# Editing a minibinder against a 4'-phosphopantetheinyl transferase domain

The starting design was a 78-residue minibinder, modelled against a 4'-phosphopantetheinyl transferase domain-containing protein from Hyphomicrobiales.

Target: MIVGVGVDLCRVDRIRRSVDRFGKDWLDEVFTDAEQARLGPGEQLVQRAAMGFALKEACSKTIGTGFAGGNRRHNFLVNIDGLGCSIRLTGAARRRAVNLCGTSALVQLRTHIRSTAWVSALAVLEVGSSRSWIGCTDLLSLLPD

Starting design: SKKALKKLKKKLEKLQKKYPDDIMKGADVIMDQIEAFLNGNDPSEVSFGGSVIMPPSSFETLEKIFDEFIDEFEEELD

A model of the two together, with the target as the first chain:
């Protein structure tokens, strides 16, 4: 059962300007040190940061609060690399998702992402879905431009 | 510049009519958010979402609607 939907579209140039202007300070607001270590160098960093930002925004909409109420971007942990991307909920975000779903056992996010001049993310919050999203090839087909 | 959002709203309204009201209870909130974007300036970010109740098979339908929206949206903004 799908119980939440979120969408975020963000220009990559906006992310690039934020990184150029604020550097590590902006990255720290959005990503943990562990997440930042996987962003890569140069333009790859900008592309992967844009993907991670859009995924976190879309996922925050599925739980109905965005980043309010003690829910922070660090509560949405992304792993983006050349093999694919995944996201996990922690802390306040996880507690909110469990409350909406009524169970913790089979709570999962499914995502669909497109990357052009805009990074565009669709996320759904599901109850009772398989933990295996192996049938969802979009995560395995995500590639940096 | 707002054509893609109007089409998205219409497609979500059709999806809402296809399901009983119990299934699509949160869709009105999403459509209100889309209407707010339609009345705003051209943004560098568009973001919306909320609670819904939909069967798992609806994910493929949502992906199609989303891809059509993105295609139209990017054409409008170039």
């Amino acid at each position: 059962m799908i119980v939440g939907v979120g969408v975020d579209l963000c220009r990559v140039d906006r992310i690039r300007r934020s990184v150029d202007r604020f550097g590590k300070d902006w990255l720290d607001e959005v990503f943990t040190d562990a997440e930042q270590a996987r962003l890569g160098p140069g333009e790859q960093l900008v592309q992967r940061a844009a993907m991670g930002f859009a995924l976190k925004e879309a996922c925050s909409k599925t739980i109905g609060t965005g980043f309010a109420g003690g829910n922070r971007r660090h509560n949405f942990l992304v792993n983006i690399d050349g093999l694919g991307c995944s996201i996990r909920l922690t802390g306040a975000a996880r507690r909110r998702a469990v409350n909406l779903c009524g169970t913790s056992a089979l709570v999962q996010l499914r995502t669909h992402i497109r990357s052009t001049a805009w990074v565009s993310a669709l996320a759904v919050l599901e109850v009772g879905s398989s933990r295996s999203w192996i049938g969802c090839t979009d995560l395995l087909s995500l590639l940096p431009d | 510049s707002k054509k893609a959002l109007k089409k998205l709203k219409k497609k979500l309204e059709k999806l809402q009519k296809k399901y009983p009201d119990d299934i699509m209870k949160g869709a009105d909130v999403i459509m209100d958010q889309i209407e707010a974007f339609l009345n705003g300036n051209d943004p560098s970010e568009v973001s919306f979402g909320g609670s819904v109740i939909m069967p798992p098979s609806s994910f493929e339908t949502l992906e199609k609607i989303f891809d059509e929206f993105i295609d139209e949206f990017e054409e409008e903004l170039d």

A long binder loop, from S44 to M54, ran along the target's N-terminal strand and made backbone hydrogen bonds with it. The binder's third helix lay across the neighboring sheet, setting F59, F66, I70 and F73 against a surface that included target V7, L9, L122, V124 and W118. Binder D67 and D71 formed salt bridges with target R114.

All structures and binding outcomes here were computational predictions, and none was measured. Each variant was built on and compared with the best design so far, called the reference.

## Variant 1: E63V/L77Y

E63V/L77Y raised predicted affinity and became the reference. Both edits lay in the third helix. Valine kept the glutamate's contact with target H112, while tyrosine only grazed target W118, where leucine had rested. Binder P56 gained a backbone hydrogen bond to target R110. Removing a charge from the interface may have helped, but neither edit was isolated.

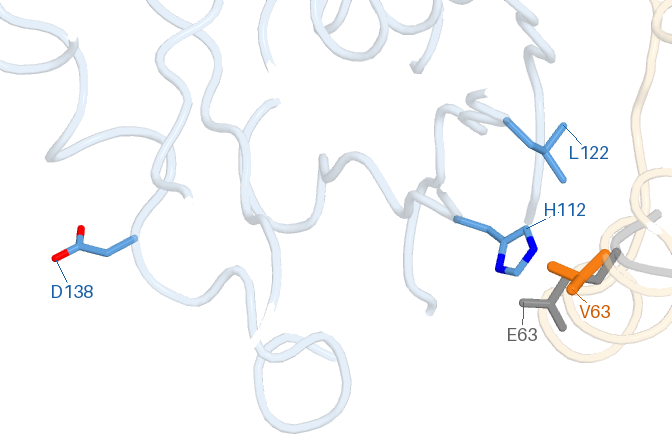
E63V near target H112, L122 and D138, with the old side chain in gray, the new one in orange and target residues in blue. Each close-up shows one of several predicted models, with close polar atoms joined by dashes; only those that persist from model to model count as bonds in the text.

## Variant 2: F48L/D78N

With F48L/D78N, computed binding went down sharply. In the reference, loop residue F48 lay against target G64, and the terminal D78 had no stable partner. The variant could not be placed reliably on the target, so there were no trustworthy new contacts to explain the drop.

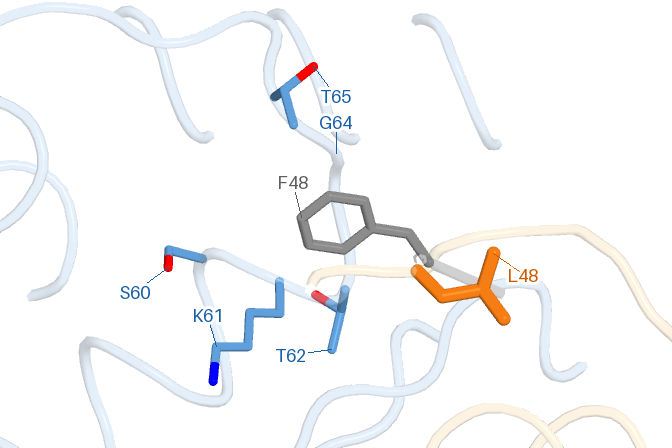
F48L, with the variant overlaid on the earlier pose, near target S60, K61, T62, G64 and T65.

## Variant 3: Q33A/F66H

Q33A/F66H left predicted affinity about the same, and the reference stayed. In the second helix, alanine gave up glutamine's hydrogen bond to the target V7 backbone but touched that residue. In the third, histidine lost phenylalanine's contacts with target V7, H112 and A121, kept L122, reached R114 and hydrogen-bonded to S120. The new polar bond may have offset the lost nonpolar contact.

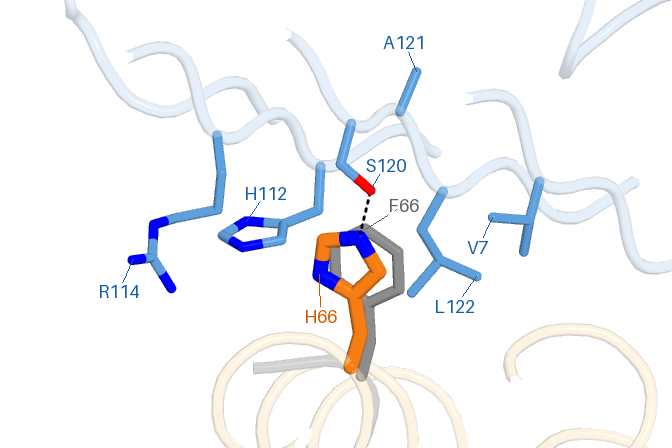
F66H among target V7, H112, R114, S120, A121 and L122.

## Variant 4: P56S/F66H

P56S/F66H performed much like the reference in silico and was not kept. At the start of the third helix, serine preserved proline's backbone bond to target R110 and replaced its nonpolar contacts with hydrogen bonds to target E126 and the M1 backbone. Binder H66 again bonded to target S120. Both sites appeared able to accommodate a polar group that found a partner.

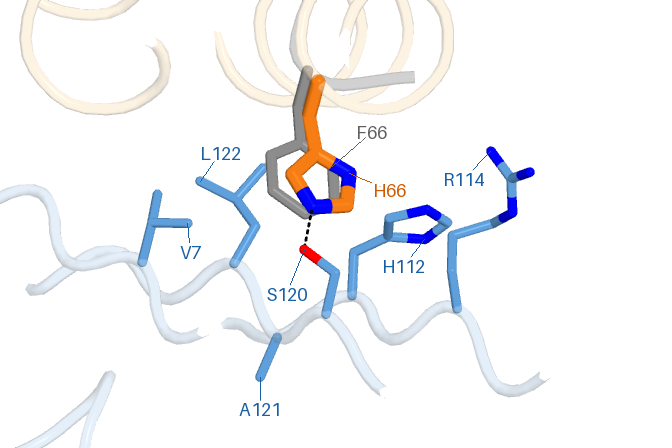
F66H beside target S120, with V7, H112, R114, A121 and L122 nearby.

## Variant 5: F37M/L62Y

F37M/L62Y was predicted to destabilize the complex. Methionine in the second helix kept target L9 and reached D8, but lost W118. Binder L62 had skimmed target V5, L122 and V124, whereas tyrosine met I2. Binder P56 also lost its hold on target M1 and R110, suggesting that the larger ring may have displaced the start of the third helix.

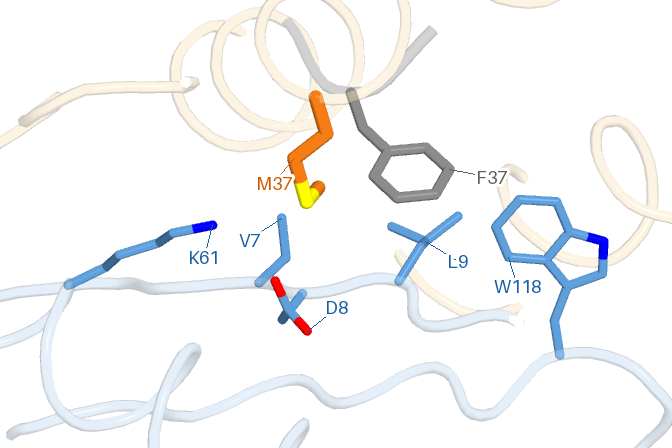
F37M near target V7, D8, L9, K61 and W118.

## Variant 6: I34L/V52L/V63P

The I34L/V52L/V63P variant underperformed in silico. The pose shifted, and position 34 lost its light contact with target V7 and L9. Loop residue L52 bonded to the target V3 backbone, while binder P63 met target I2 and V124 instead of H112. Proline lacks the amide hydrogen that a helix needs, making it a plausible cause among the three edits.

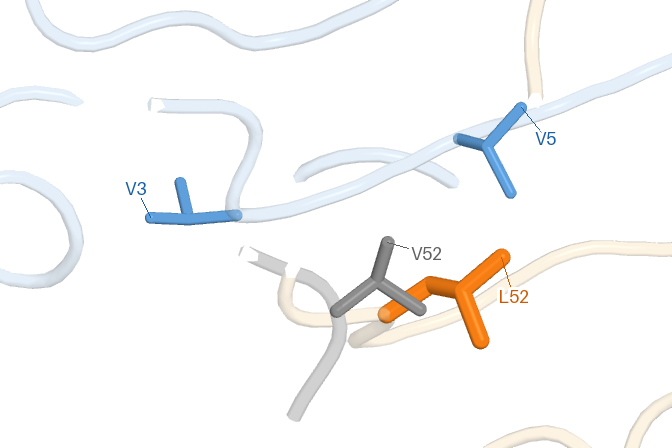
V52L beside target V3 and V5.

## Variant 7: Q33K/P43Q/G50A

Predicted affinity was lower for Q33K/P43Q/G50A. Lysine lost glutamine's contacts with target G6 and V7, perhaps because a positive charge was unwelcome near target K61. In the loop, position 43 traded a faint contact with target K61 for one with W118. Binder A50 gained a backbone bond to target V5, which apparently did not compensate.

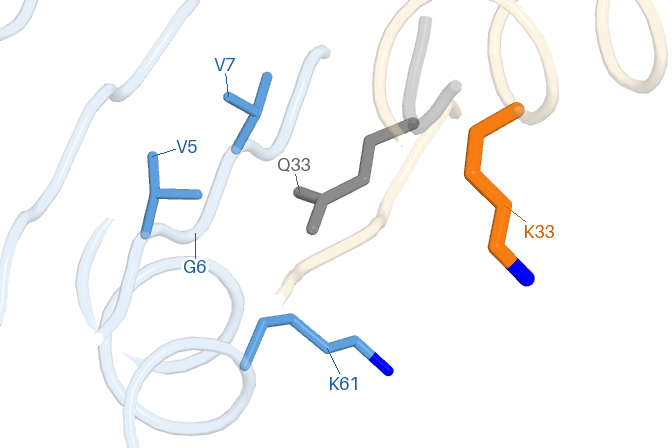
Q33K near target V5, G6, V7 and K61.

## Variant 8: V63E/Y77N

Computed binding held roughly steady with V63E/Y77N, so the reference remained. The restored glutamate hydrogen-bonded to target H112. Asparagine lay against target W118, which tyrosine had only brushed, and its backbone bonded to target R11. This weakened the idea that the charge at position 63 had been a liability in itself.

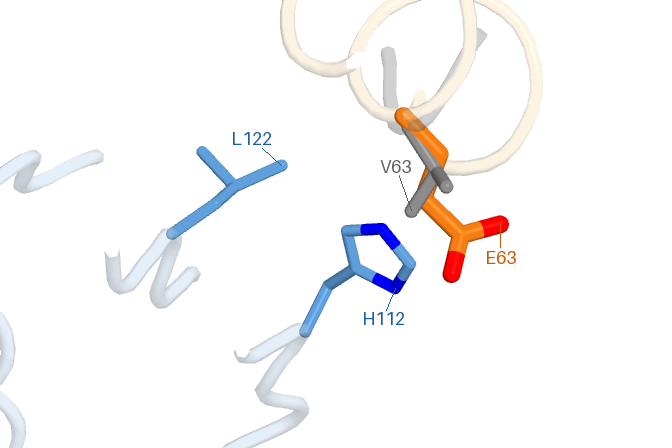
V63E beside target H112 and L122.

## Variant 9: P55A/P56S

P55A/P56S was expected to hurt badly. The prolines, where the loop entered the third helix, had touched target M1, I2, R110 and E126 between them. Neither replacement held a steady contact, the pose moved, and binder M54 lost its backbone bond to target I2. Since P56S had been tolerated in variant 4, losing P55 or both prolines probably left this junction too flexible.

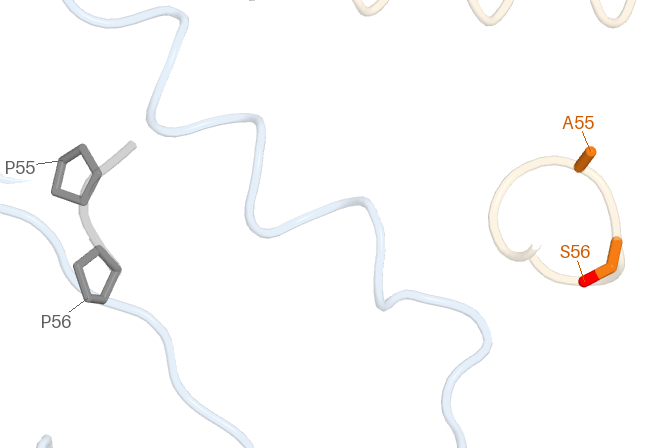
P55A and P56S, with the old binder overlaid on the new pose and no target residue close enough to draw.

## Variant 10: L62M/F66E/E74H

L62M/F66E/E74H fell far below the reference in predicted affinity. Along the third helix, methionine touched the target only lightly, as leucine had. Glutamate at 66 bonded to target S120 but lost the ring's broad contact with the sheet. Histidine at 74 lay against target T116 and W118, giving up a salt bridge to R114 and a hydrogen bond to T116. Burying an acid and losing that bridge could each have been costly.

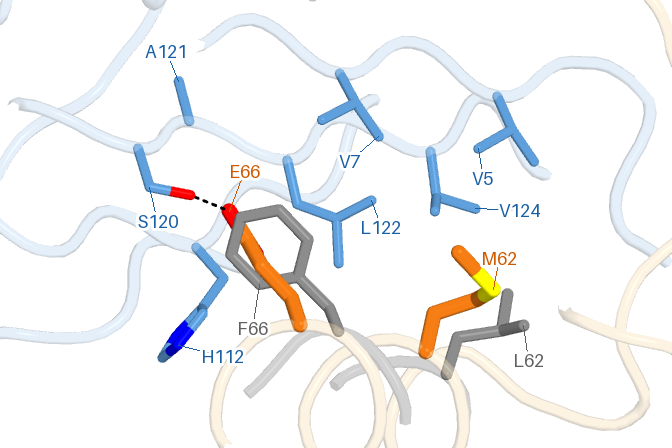
F66E and L62M near target V5, V7, H112, S120, A121, L122 and V124.

## Variant 11: I53E/Y77K

Computed binding went down with I53E/Y77K. In the loop, isoleucine had grazed target M1 and I2, whereas glutamate grazed only M1. Lysine at 77 made fuller contact with target W118 than tyrosine had. Binder M54 and P56 lost their backbone bonds to target I2 and R110, so loosening at the loop's end seemed the likelier problem.

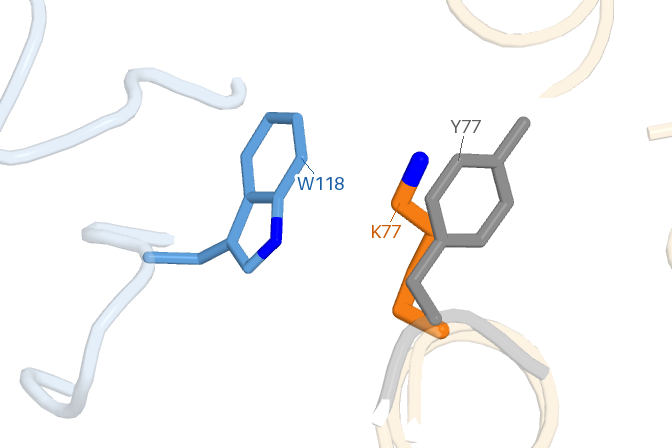
Y77K beside target W118.

## Variant 12: F59W/Y77F

F59W/Y77F was predicted neither to help nor to hurt, and was set aside. Tryptophan kept phenylalanine's contacts with target R110, T111 and V124 and extended to H112 and L122. Binder F77 brushed target W118 as tyrosine had. Position 59 seemed to have room for a larger ring, though the extra contact brought no net gain.

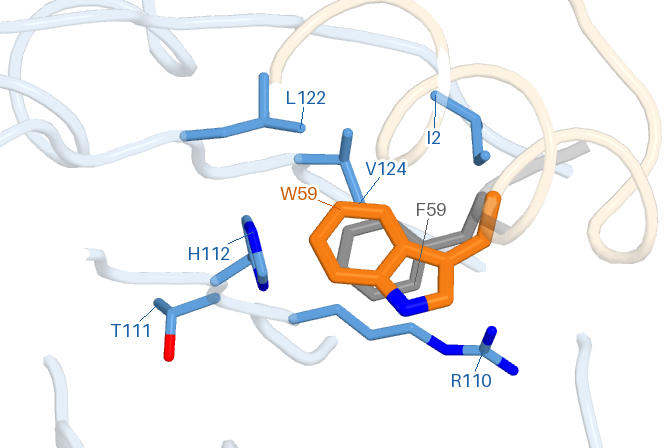
F59W near target I2, R110, T111, H112, L122 and V124.

## Variant 13: V63N/F73A

V63N/F73A lowered predicted affinity. Asparagine left target H112 for R110, which binder F59 no longer touched. Alanine could scarcely reach target L9 and W118, both previously covered by F73. Uncovering this hydrophobic patch was a likely cost, although V63N may have contributed.

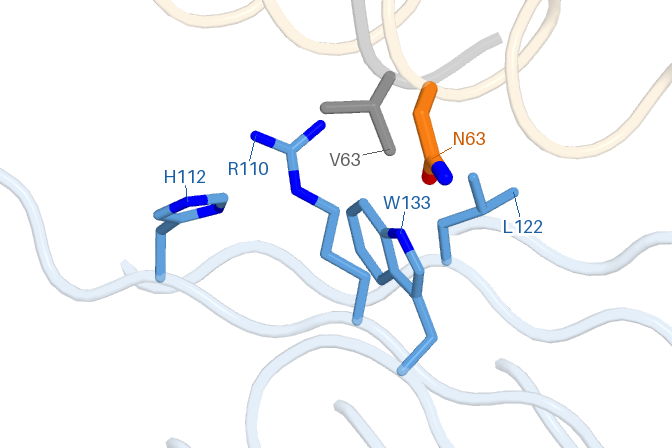
V63N near target R110, H112, L122 and W133.

## Variant 14: F37V/F48L/D67N

F37V/F48L/D67N outperformed the reference in silico and replaced it. Valine kept both target L9 and W118, unlike the earlier methionine. Leucine at 48 touched target T65 as well as G64. Asparagine at 67 retained the hydrogen bond to target H112 and exchanged the R114 salt bridge for a hydrogen bond. No edit could take sole credit, but F48L was evidently acceptable here, so the drop in variant 2 may have reflected D78N or the different background.

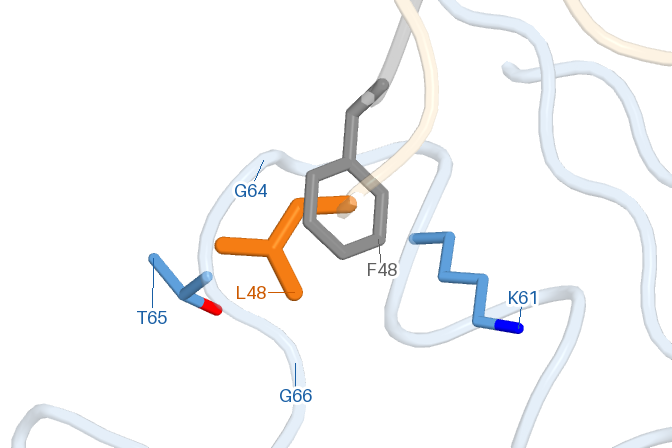
F48L, with the old binder overlaid on the new pose, near target K61, G64, T65 and G66.

## Variant 15: I30W/V52M

I30W/V52M was predicted to destabilize the complex severely. Tryptophan in the second helix lost isoleucine's contact with target V7. Methionine kept the backbone bond to target V3 but lost valine's close fit along I2 to V5. The pose shifted, and binder V29 and Q33 also lost contacts, suggesting that the added bulk did not fit against the strand.

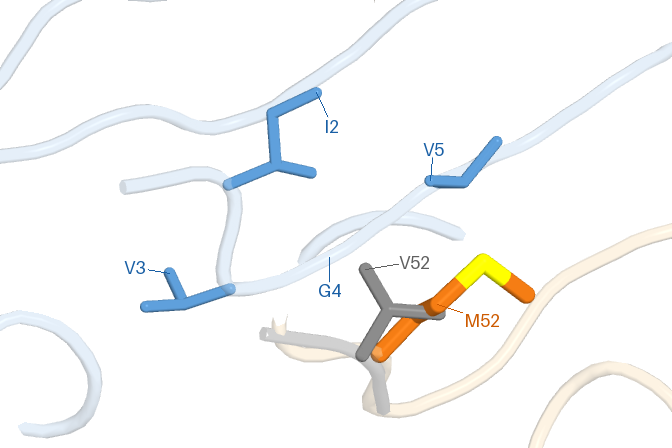
V52M beside target I2, V3, G4 and V5.

## Variant 16: Q33A/F66H

On the current reference, Q33A/F66H raised predicted affinity, and both edits were carried forward. Alanine kept target V7 while giving up D8 and a hydrogen bond to K61. Histidine again bonded to target S120. Binder V29 gained contact with target G6 and V7, perhaps because the smaller residue at 33 let the second helix settle closer. The same pair had been neutral in variant 3, so its value seemed to depend on the intervening edits.

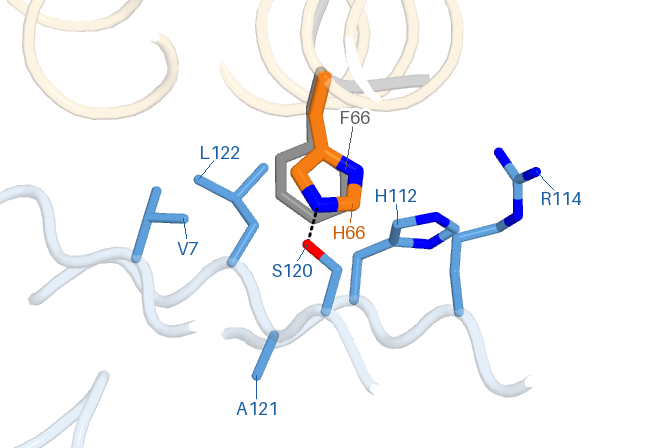
F66H surrounded by target V7, H112, R114, S120, A121 and L122.

## Variant 17: M54L/S57K

M54L/S57K made little difference to computed binding and was not adopted. Leucine lost methionine's side-chain contact with target I2 but preserved the backbone bond, which was probably the more important interaction. Position 57, in the third helix, had no lasting target contact as either serine or lysine.

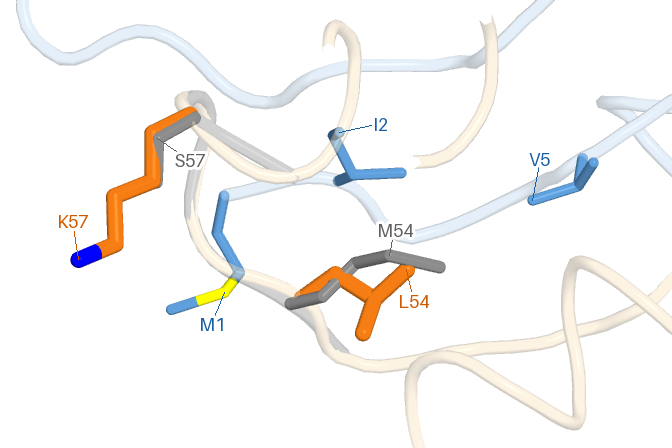
M54L and S57K near target M1, I2 and V5.

## What this target wants from a binder

The best design was variant 16, carrying Q33A/F37V/F48L/E63V/F66H/D67N/L77Y. Its interface was confidently modelled, and its predicted affinity was far higher than that of the start.

Final design: SKKALKKLKKKLEKLQKKYPDDIMKGADVIMDAIEAVLNGNDPSEVSLGGSVIMPPSSFETLVKIHNEFIDEFEEEYD

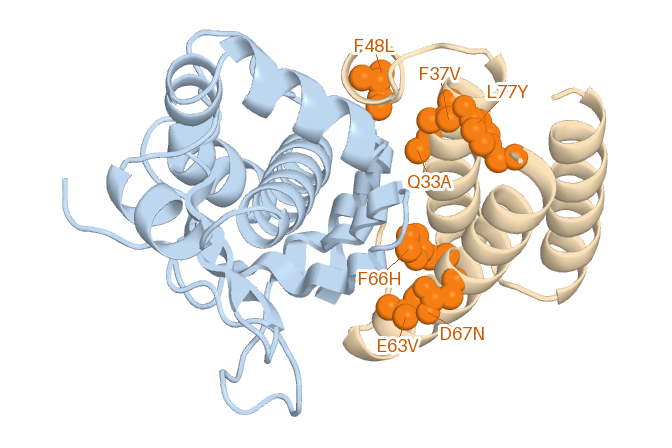
The final complex, with the target in pale blue, the binder in pale orange and side chains changed from the start as orange spheres.

Because edits came in groups, the preferences at single positions remained inferences. The predictions favored a loop paired with the target's N-terminal strand through the backbone of binder G50, V52 and M54, with valine at 52 and proline retained at 55. Beside it, they favored compact nonpolar side chains at binder 29, 30, 33 and 37, covering target V5 to L9.

On the third helix, they favored an aromatic ring at binder 59 over target V124, and hydrophobic I70 and F73 over target L9, with F73 also covering W118. Position 66 suited a ring, including a histidine able to bond to target S120. Binder N67, D71 and E74 supplied polar and acidic partners for target H112, R114 and T116. Positions 63 and 77 accepted several chemistries.

The predictions disfavored variants with added bulk at binder 30, 52 or 62, new charges at 33, 53 or 66, proline at 63, alanine at 73, or neither proline left at the end of the loop.